The target is a bacterial gamma-butyrobetaine hydroxylase-like N-terminal domain-containing protein: MSNNLSIKDFETMNEFILVSFSDNTESIISLEDLRKNCPCADCAGETDALGNVYKGPPKKLNDHSYQISGLQPVGYYGLRPFWRDGHSTGIFTIELLKELSD

The starting design is a 92-residue helical minibinder: SAEIFDMIEKHFLIGVQLVKYYKAGGDDKRLYEQVYLLLQDAVRSSGLSPEEVLRTLREVRRREAKTASPRERRDMREFMRLARKALRELAQ

The predicted pose of the binder on its target:
Amino acid sequence: MSNNLSIKDFETMNEFILVSFSDNTESIISLEDLRKNCPCADCAGETDALGNVYKGPPKKLNDHSYQISGLQPVGYYGLRPFWRDGHSTGIFTIELLKELSD
Amino acid sequence: SAEIFDMIEKHFLIGVQLVKYYKAGGDDKRLYEQVYLLLQDAVRSSGLSPEEVLRTLREVRRREAKTASPRERRDMREFMRLARKALRELAQ
């Protein structure tokens, strides 16, 4: 599956990102859904070797938390959004991007 | 002009997603605003007239509808209704 799939192109359009993959499929994800599903430790929590999930207190989000200032590729397998509230610690793998798209 | 067709196809896909995203919340005003901005971008980026963009969107819809579910076809119809309105306004 993901062994030979890579990100070919990506762009922001309206309130969505569009990600094109090497198999000529696309994922279209709202910025709201992207931010709500950020996989970083601060947003999703950390899982230890026993499977326990540890989360800090909920973050207070504002309008800028759902606005993107940039997208950076991470290798050929992921995307790192830079949000206008300063958050940039989440890396979205191809698998997660496909899961979040309708 | 295969590049232009591909560009308009991306706008069509986003337009259908806008319908999906906003119709459940009943936010018709926000939906139309987003469709208008989307099609303004399509006209500006493609260099096509609003009429040519509409014609191309109809062709994209014909292709996409062949494999679409009934729900997807309904969302496509709504997008096309809004797109015609927006492109007519852009042509003025």

The site lies mostly on the target's strands, where hydrophobic Met13, Phe16, Leu18 and Ile28 sit among polar Asp9, Glu11, Ser20, Glu26 and Ser30. Loops add Asn14, Glu15 and Asp102, and a helix adds Glu32.

All structures and effects described here are computed, and none is confirmed by experiment. Each round makes one mutation in the best binder so far, called the reference.

## Round 1: I14V

The predicted affinity of the I14V variant comes out ahead of the starting design's. With isoleucine at this helix 1 position, the binder has no reliable placement on the target, whereas Val14 settles against target Met13. Valine is one carbon smaller, which suggests that space here is tight. I14V becomes the reference.

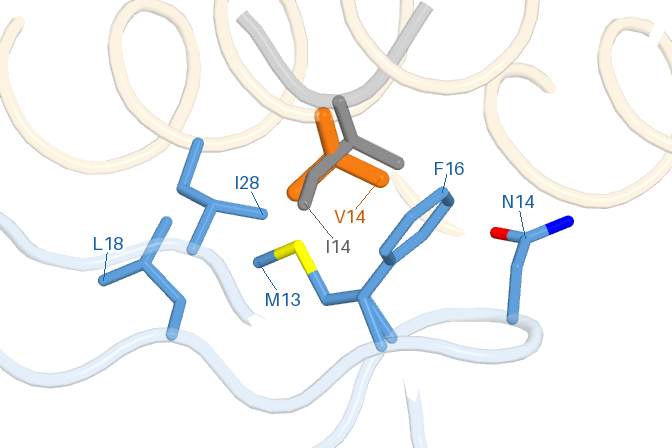
I14V beside target Met13, Asn14, Phe16, Leu18 and Ile28, with the old side chain gray, the new one orange and target residues blue. These views use one predicted model apiece and draw its polar contacts as dashes; the text follows the consensus of the predictions, so the two can differ.

## Round 2: L38E

L38E sharply reduces predicted target engagement. Binder Leu38, on helix 2, rests against target Asn14, and with glutamate the complex can no longer be modelled with confidence. A carboxylate is probably costly to bury, especially against an acidic surface. Leucine stays.

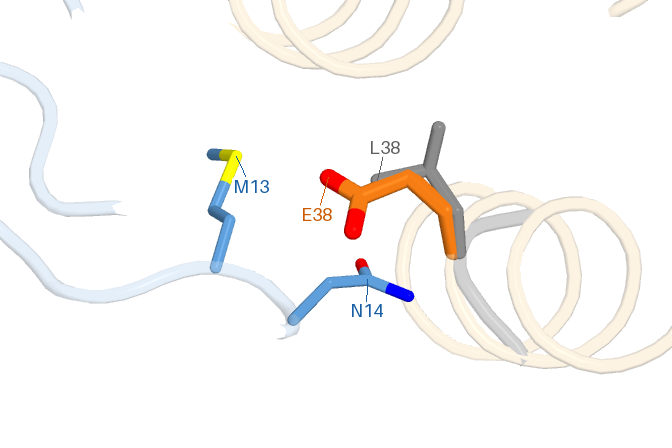
L38E laid onto the earlier design's pose, with target Met13 and Asn14.

## Round 3: Q34Y

Variant Q34Y brings a large loss in predicted affinity. Binder Gln34, on helix 2, hydrogen bonds with target Asn14, including through the backbone, while the tyrosine variant finds no dependable binding mode. The bulky ring probably cannot reproduce the amide's bonding geometry, and the mutation is dropped.

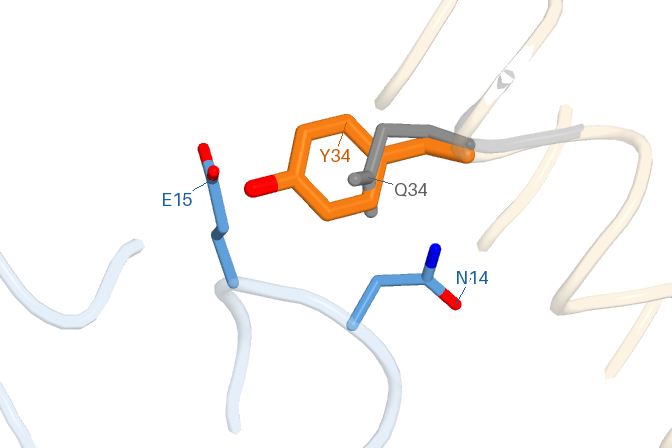
Q34Y laid onto the earlier design's pose, with target Asn14 and Glu15.

## Round 4: Q34N

The binder bearing Q34N is predicted to fall far short of the reference. Asparagine keeps the amide that glutamine offers target Asn14, but on a shorter stem, and the binder's placement becomes uncertain. Together with the tyrosine result, this suggests that both reach and chemistry matter. Gln34 is retained.

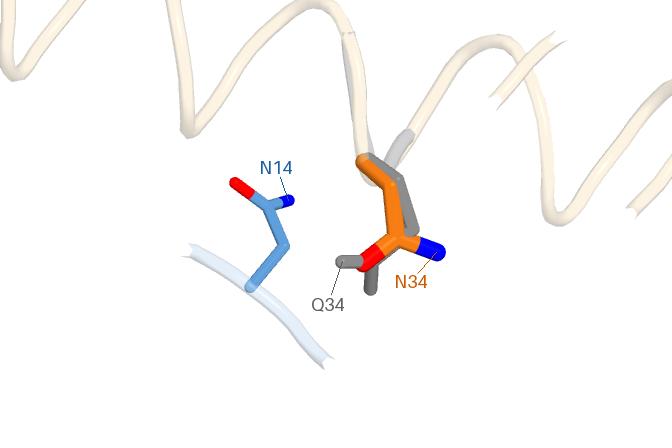
Q34N laid onto the earlier design's pose, with target Asn14.

## Round 5: S45R

Set against the reference, S45R comes out ahead in computed affinity. Binder Ser45, on helix 2, makes no lasting contact, but Arg45 forms a salt bridge with target Glu11. Binder Lys10 gives up its own bridge to that glutamate, so arginine appears to be the more useful partner. S45R is carried forward with I14V.

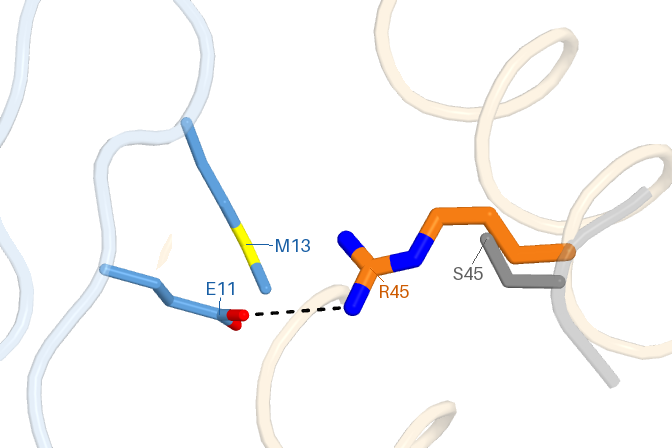
S45R with target Glu11 and Met13.

## Round 6: L13V

Modelled engagement is reduced by L13V. Binder Leu13, on helix 1, lies against target Glu26, whereas the shorter valine only grazes target Ile28. Binder Val14 gains packing with target Leu18, but binder Arg30 loses its salt bridge to target Glu15. Insufficient reach is a plausible cause, and the reference stands.

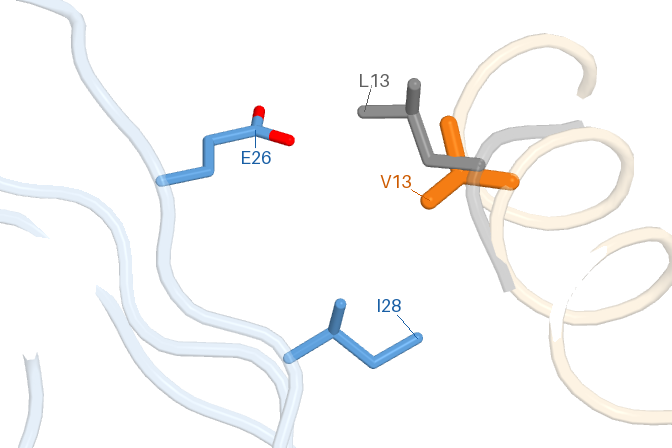
L13V with target Glu26 and Ile28.

## Round 7: L38E

L38E, now made alongside Arg45, gives a large predicted affinity loss. Once more, replacing the leucine that leans on target Asn14 leaves no trustworthy pose. The arginine farther along helix 2 evidently cannot compensate, so Leu38 stays.

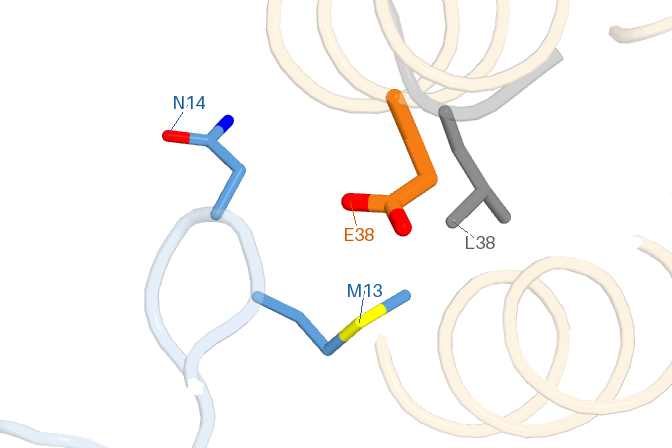
L38E with target Met13 and Asn14.

## Round 8: Y21I

The binder bearing Y21I underperforms the reference in the prediction. Binder Tyr21, on helix 1, packs against target Phe16 and hydrogen bonds to target Glu32; isoleucine keeps only the packing. Binder Lys10 and Lys20 gain salt bridges to target Glu11 and Asp102, respectively, but these apparently do not make up for the missing polar tip. Tyrosine is kept.

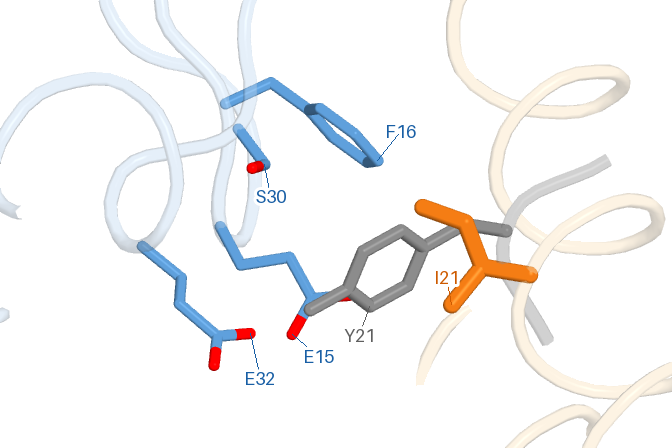
Y21I with target Glu15, Phe16, Ser30 and Glu32.

## Round 9: L13R

The expected affinity of L13R comes out about even with the reference. Arginine preserves leucine's packing against target Glu26 and adds a salt bridge to it, while binder Tyr21 gains contact with target Ser30. Considering valine as well, length seems to matter more than charge at this position. The reference keeps Leu13.

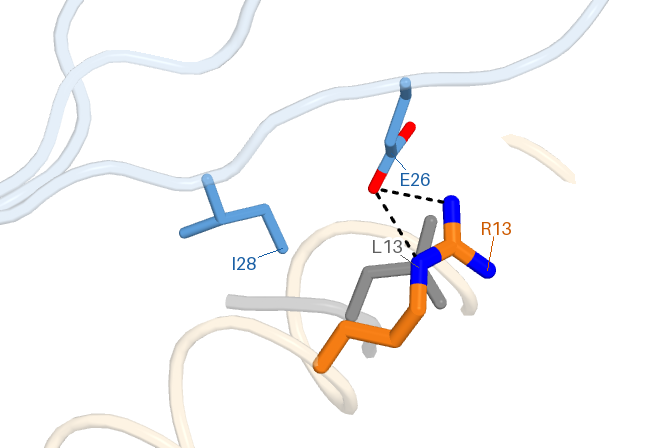
L13R with target Glu26 and Ile28.

## Round 10: R58E

With R58E, predicted engagement is comparable to the reference's. Neither arginine nor glutamate at this helix 3 position touches the target consistently, which probably explains why even a charge reversal is tolerated. The mutation is not adopted.

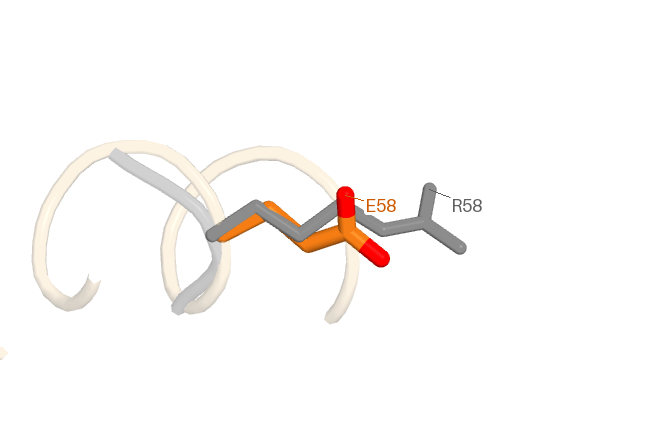
R58E, with no target residue close enough to be drawn.

## Round 11: V14E

Variant V14E shows a steep loss in computed affinity. Binder Val14 sits against target Met13, and glutamate in its place leaves the binder without a convincing pose. The likely penalty is that a charged group must shed water to enter hydrophobic surroundings. Valine remains.

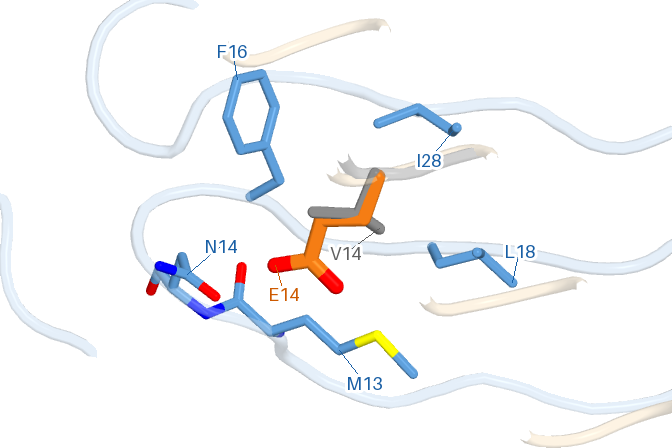
V14E laid onto the earlier design's pose, with target Met13, Asn14, Phe16, Leu18 and Ile28.

## Round 12: E9R

The binder bearing E9R is predicted to outperform the reference by a wide margin. Binder Glu9, on helix 1, has no stable partner on the target, whereas Arg9 forms a salt bridge with target Glu26. Binder Lys10 also gains a hydrogen bond to target Ser20. The reversal plausibly removes repulsion and adds attraction in a single step. E9R joins I14V and S45R in the reference.

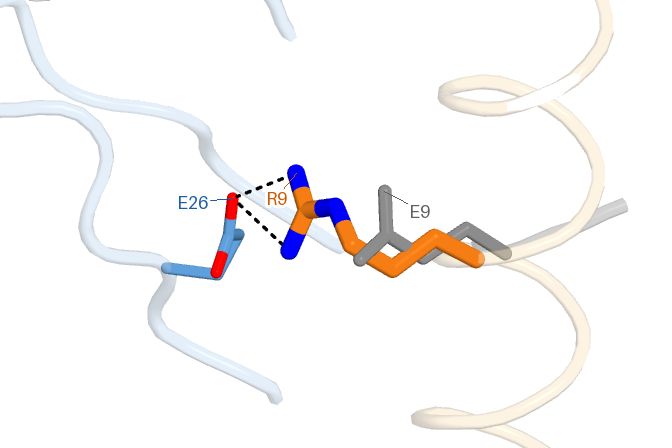
E9R with target Glu26.

## Round 13: V14A

In modelled affinity, V14A comes out far behind the reference. Alanine lacks the branches that valine sets against target Met13, and the binder loses its well-defined placement. With isoleucine apparently too large and glutamate too polar, alanine seems too small to fill the space. Val14 is kept.

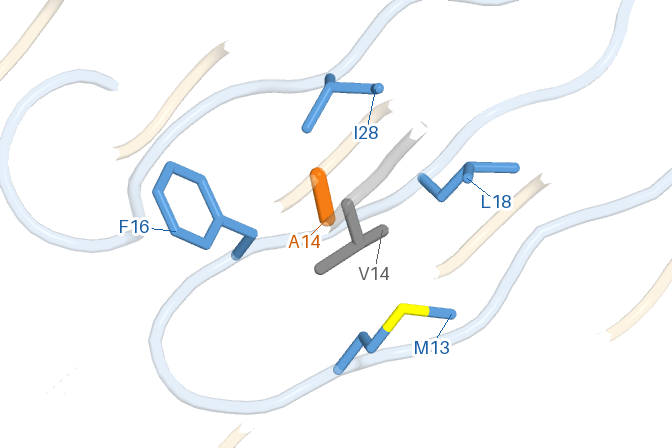
V14A with target Met13, Phe16, Leu18 and Ile28.

## Round 14: R45F

R45F lowers predicted engagement. The salt bridge from binder Arg45 to target Glu11 disappears, and phenylalanine finds no persistent contact. Binder Lys10 returns to Glu11, giving up its hydrogen bond to target Ser20. Since both serine and phenylalanine trail arginine, charge probably counts for more than bulk here. Arg45 stays.

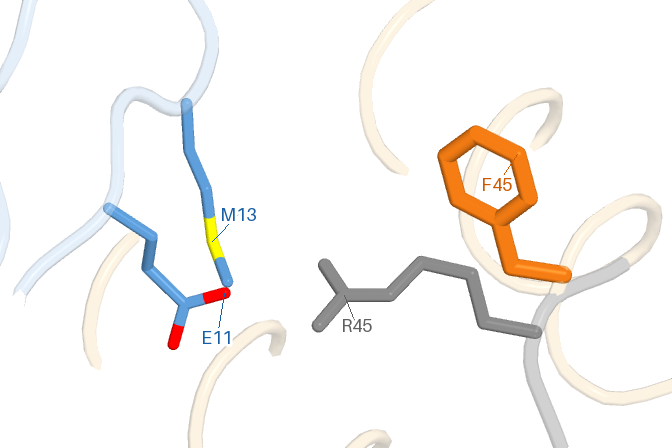
R45F with target Glu11 and Met13.

## Round 15: Y21K

Variant Y21K is roughly at parity with the reference in predicted affinity. Lysine trades tyrosine's contacts with target Phe16 and Glu32 for a salt bridge to target Glu15, and binder Leu13 gains packing against target Ile28. Unlike isoleucine, both tyrosine and lysine reach a target carboxylate, which may explain the tie. The reference retains Tyr21.

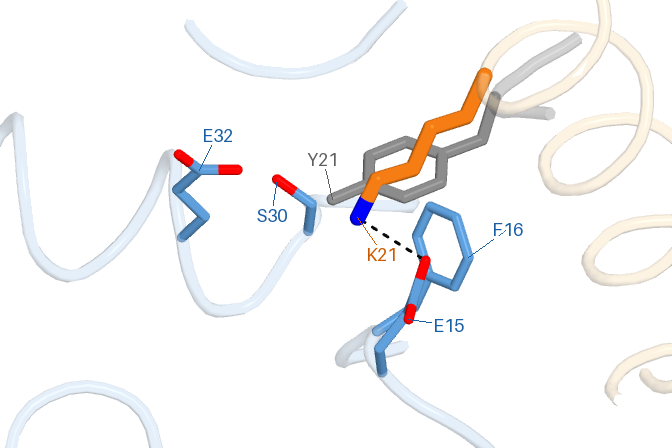
Y21K with target Glu15, Phe16, Ser30 and Glu32.

## Round 16: L18M

The binder bearing L18M outperforms the reference in computed binding. On helix 1, Met18 touches target Asn14 and Phe16 just as leucine does, so its own partners do not explain the gain. Elsewhere, binder Val14, Tyr21 and Tyr22 gain packing against target Leu18, Glu32 and Phe16, respectively, while binder Lys10 loses its hydrogen bond to target Ser20. Flexible, unbranched methionine may let the helix seat more closely. L18M is carried forward.

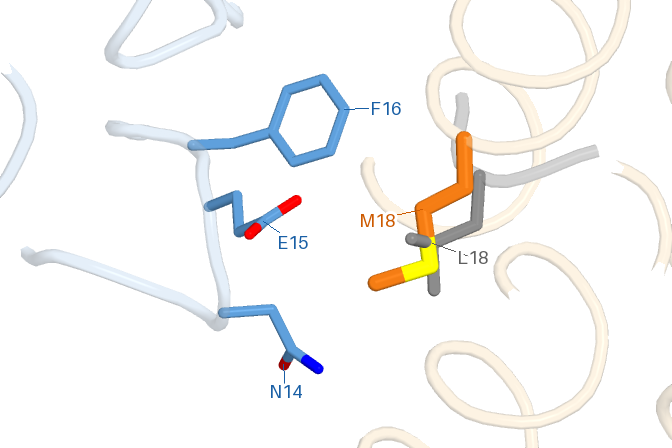
L18M with target Asn14, Glu15 and Phe16.

## Round 17: K20H

The predicted affinity of K20H comes out about level with the reference. Lysine and histidine at this helix 1 position each merely brush target Asp102, suggesting a peripheral role. Lys20 remains.

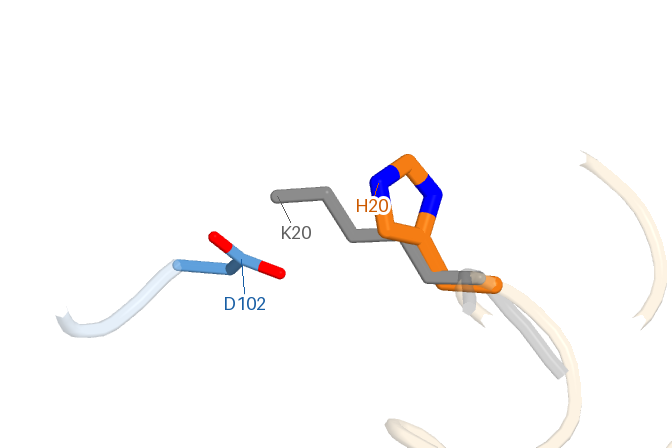
K20H with target Asp102.

## The resulting design

The best design overall combines E9R, I14V, L18M and S45R. Its interface is modelled with confidence, and its predicted binding is far better than the starting design's.

Final sequence: SAEIFDMIRKHFLVGVQMVKYYKAGGDDKRLYEQVYLLLQDAVRRSGLSPEEVLRTLREVRRREAKTASPRERRDMREFMRLARKALRELAQ

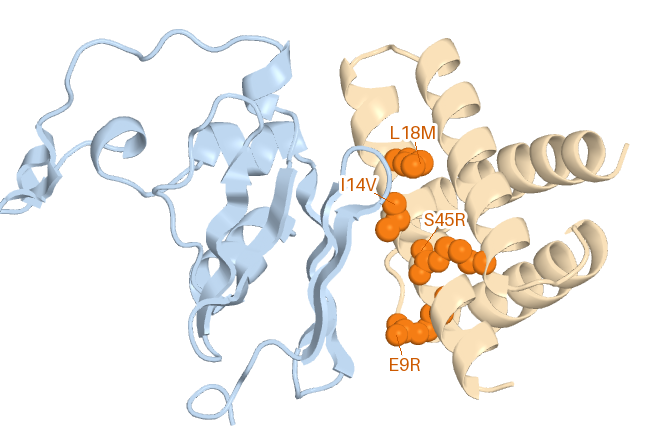
The whole final complex, with the target pale blue, the binder pale orange and side chains that differ from the start as orange spheres.

## What this target wants from a binder

The predictions favor a closely fitted hydrophobic center on binder helix 1. Val14 nestles among target Met13, Phe16, Leu18 and Ile28, and the larger, smaller and acidic alternatives tried all fare worse. Methionine is preferred to leucine at binder position 18, while binder Lys10, His11, Gln17 and Tyr22 supply surrounding packing, though they are not varied. Binder position 13 appears to need the reach of leucine or arginine, and position 21 a long side chain with a polar tip, such as tyrosine or lysine.

On helix 2, the predictions favor glutamine at position 34 for hydrogen bonding and leucine at position 38 for packing, both against target Asn14. Avoid shortening or enlarging Gln34, and keep glutamate out of binder positions 14 and 38.

Around this center, the predictions favor positive charges that meet the target's acids: binder Arg9 with target Glu26, and binder Arg45 with target Glu11. The unvaried binder Arg30 pairs similarly with target Glu15. An added salt bridge does not always improve predicted affinity, and here arginine helps where it replaces a residue that has no steady partner on the target.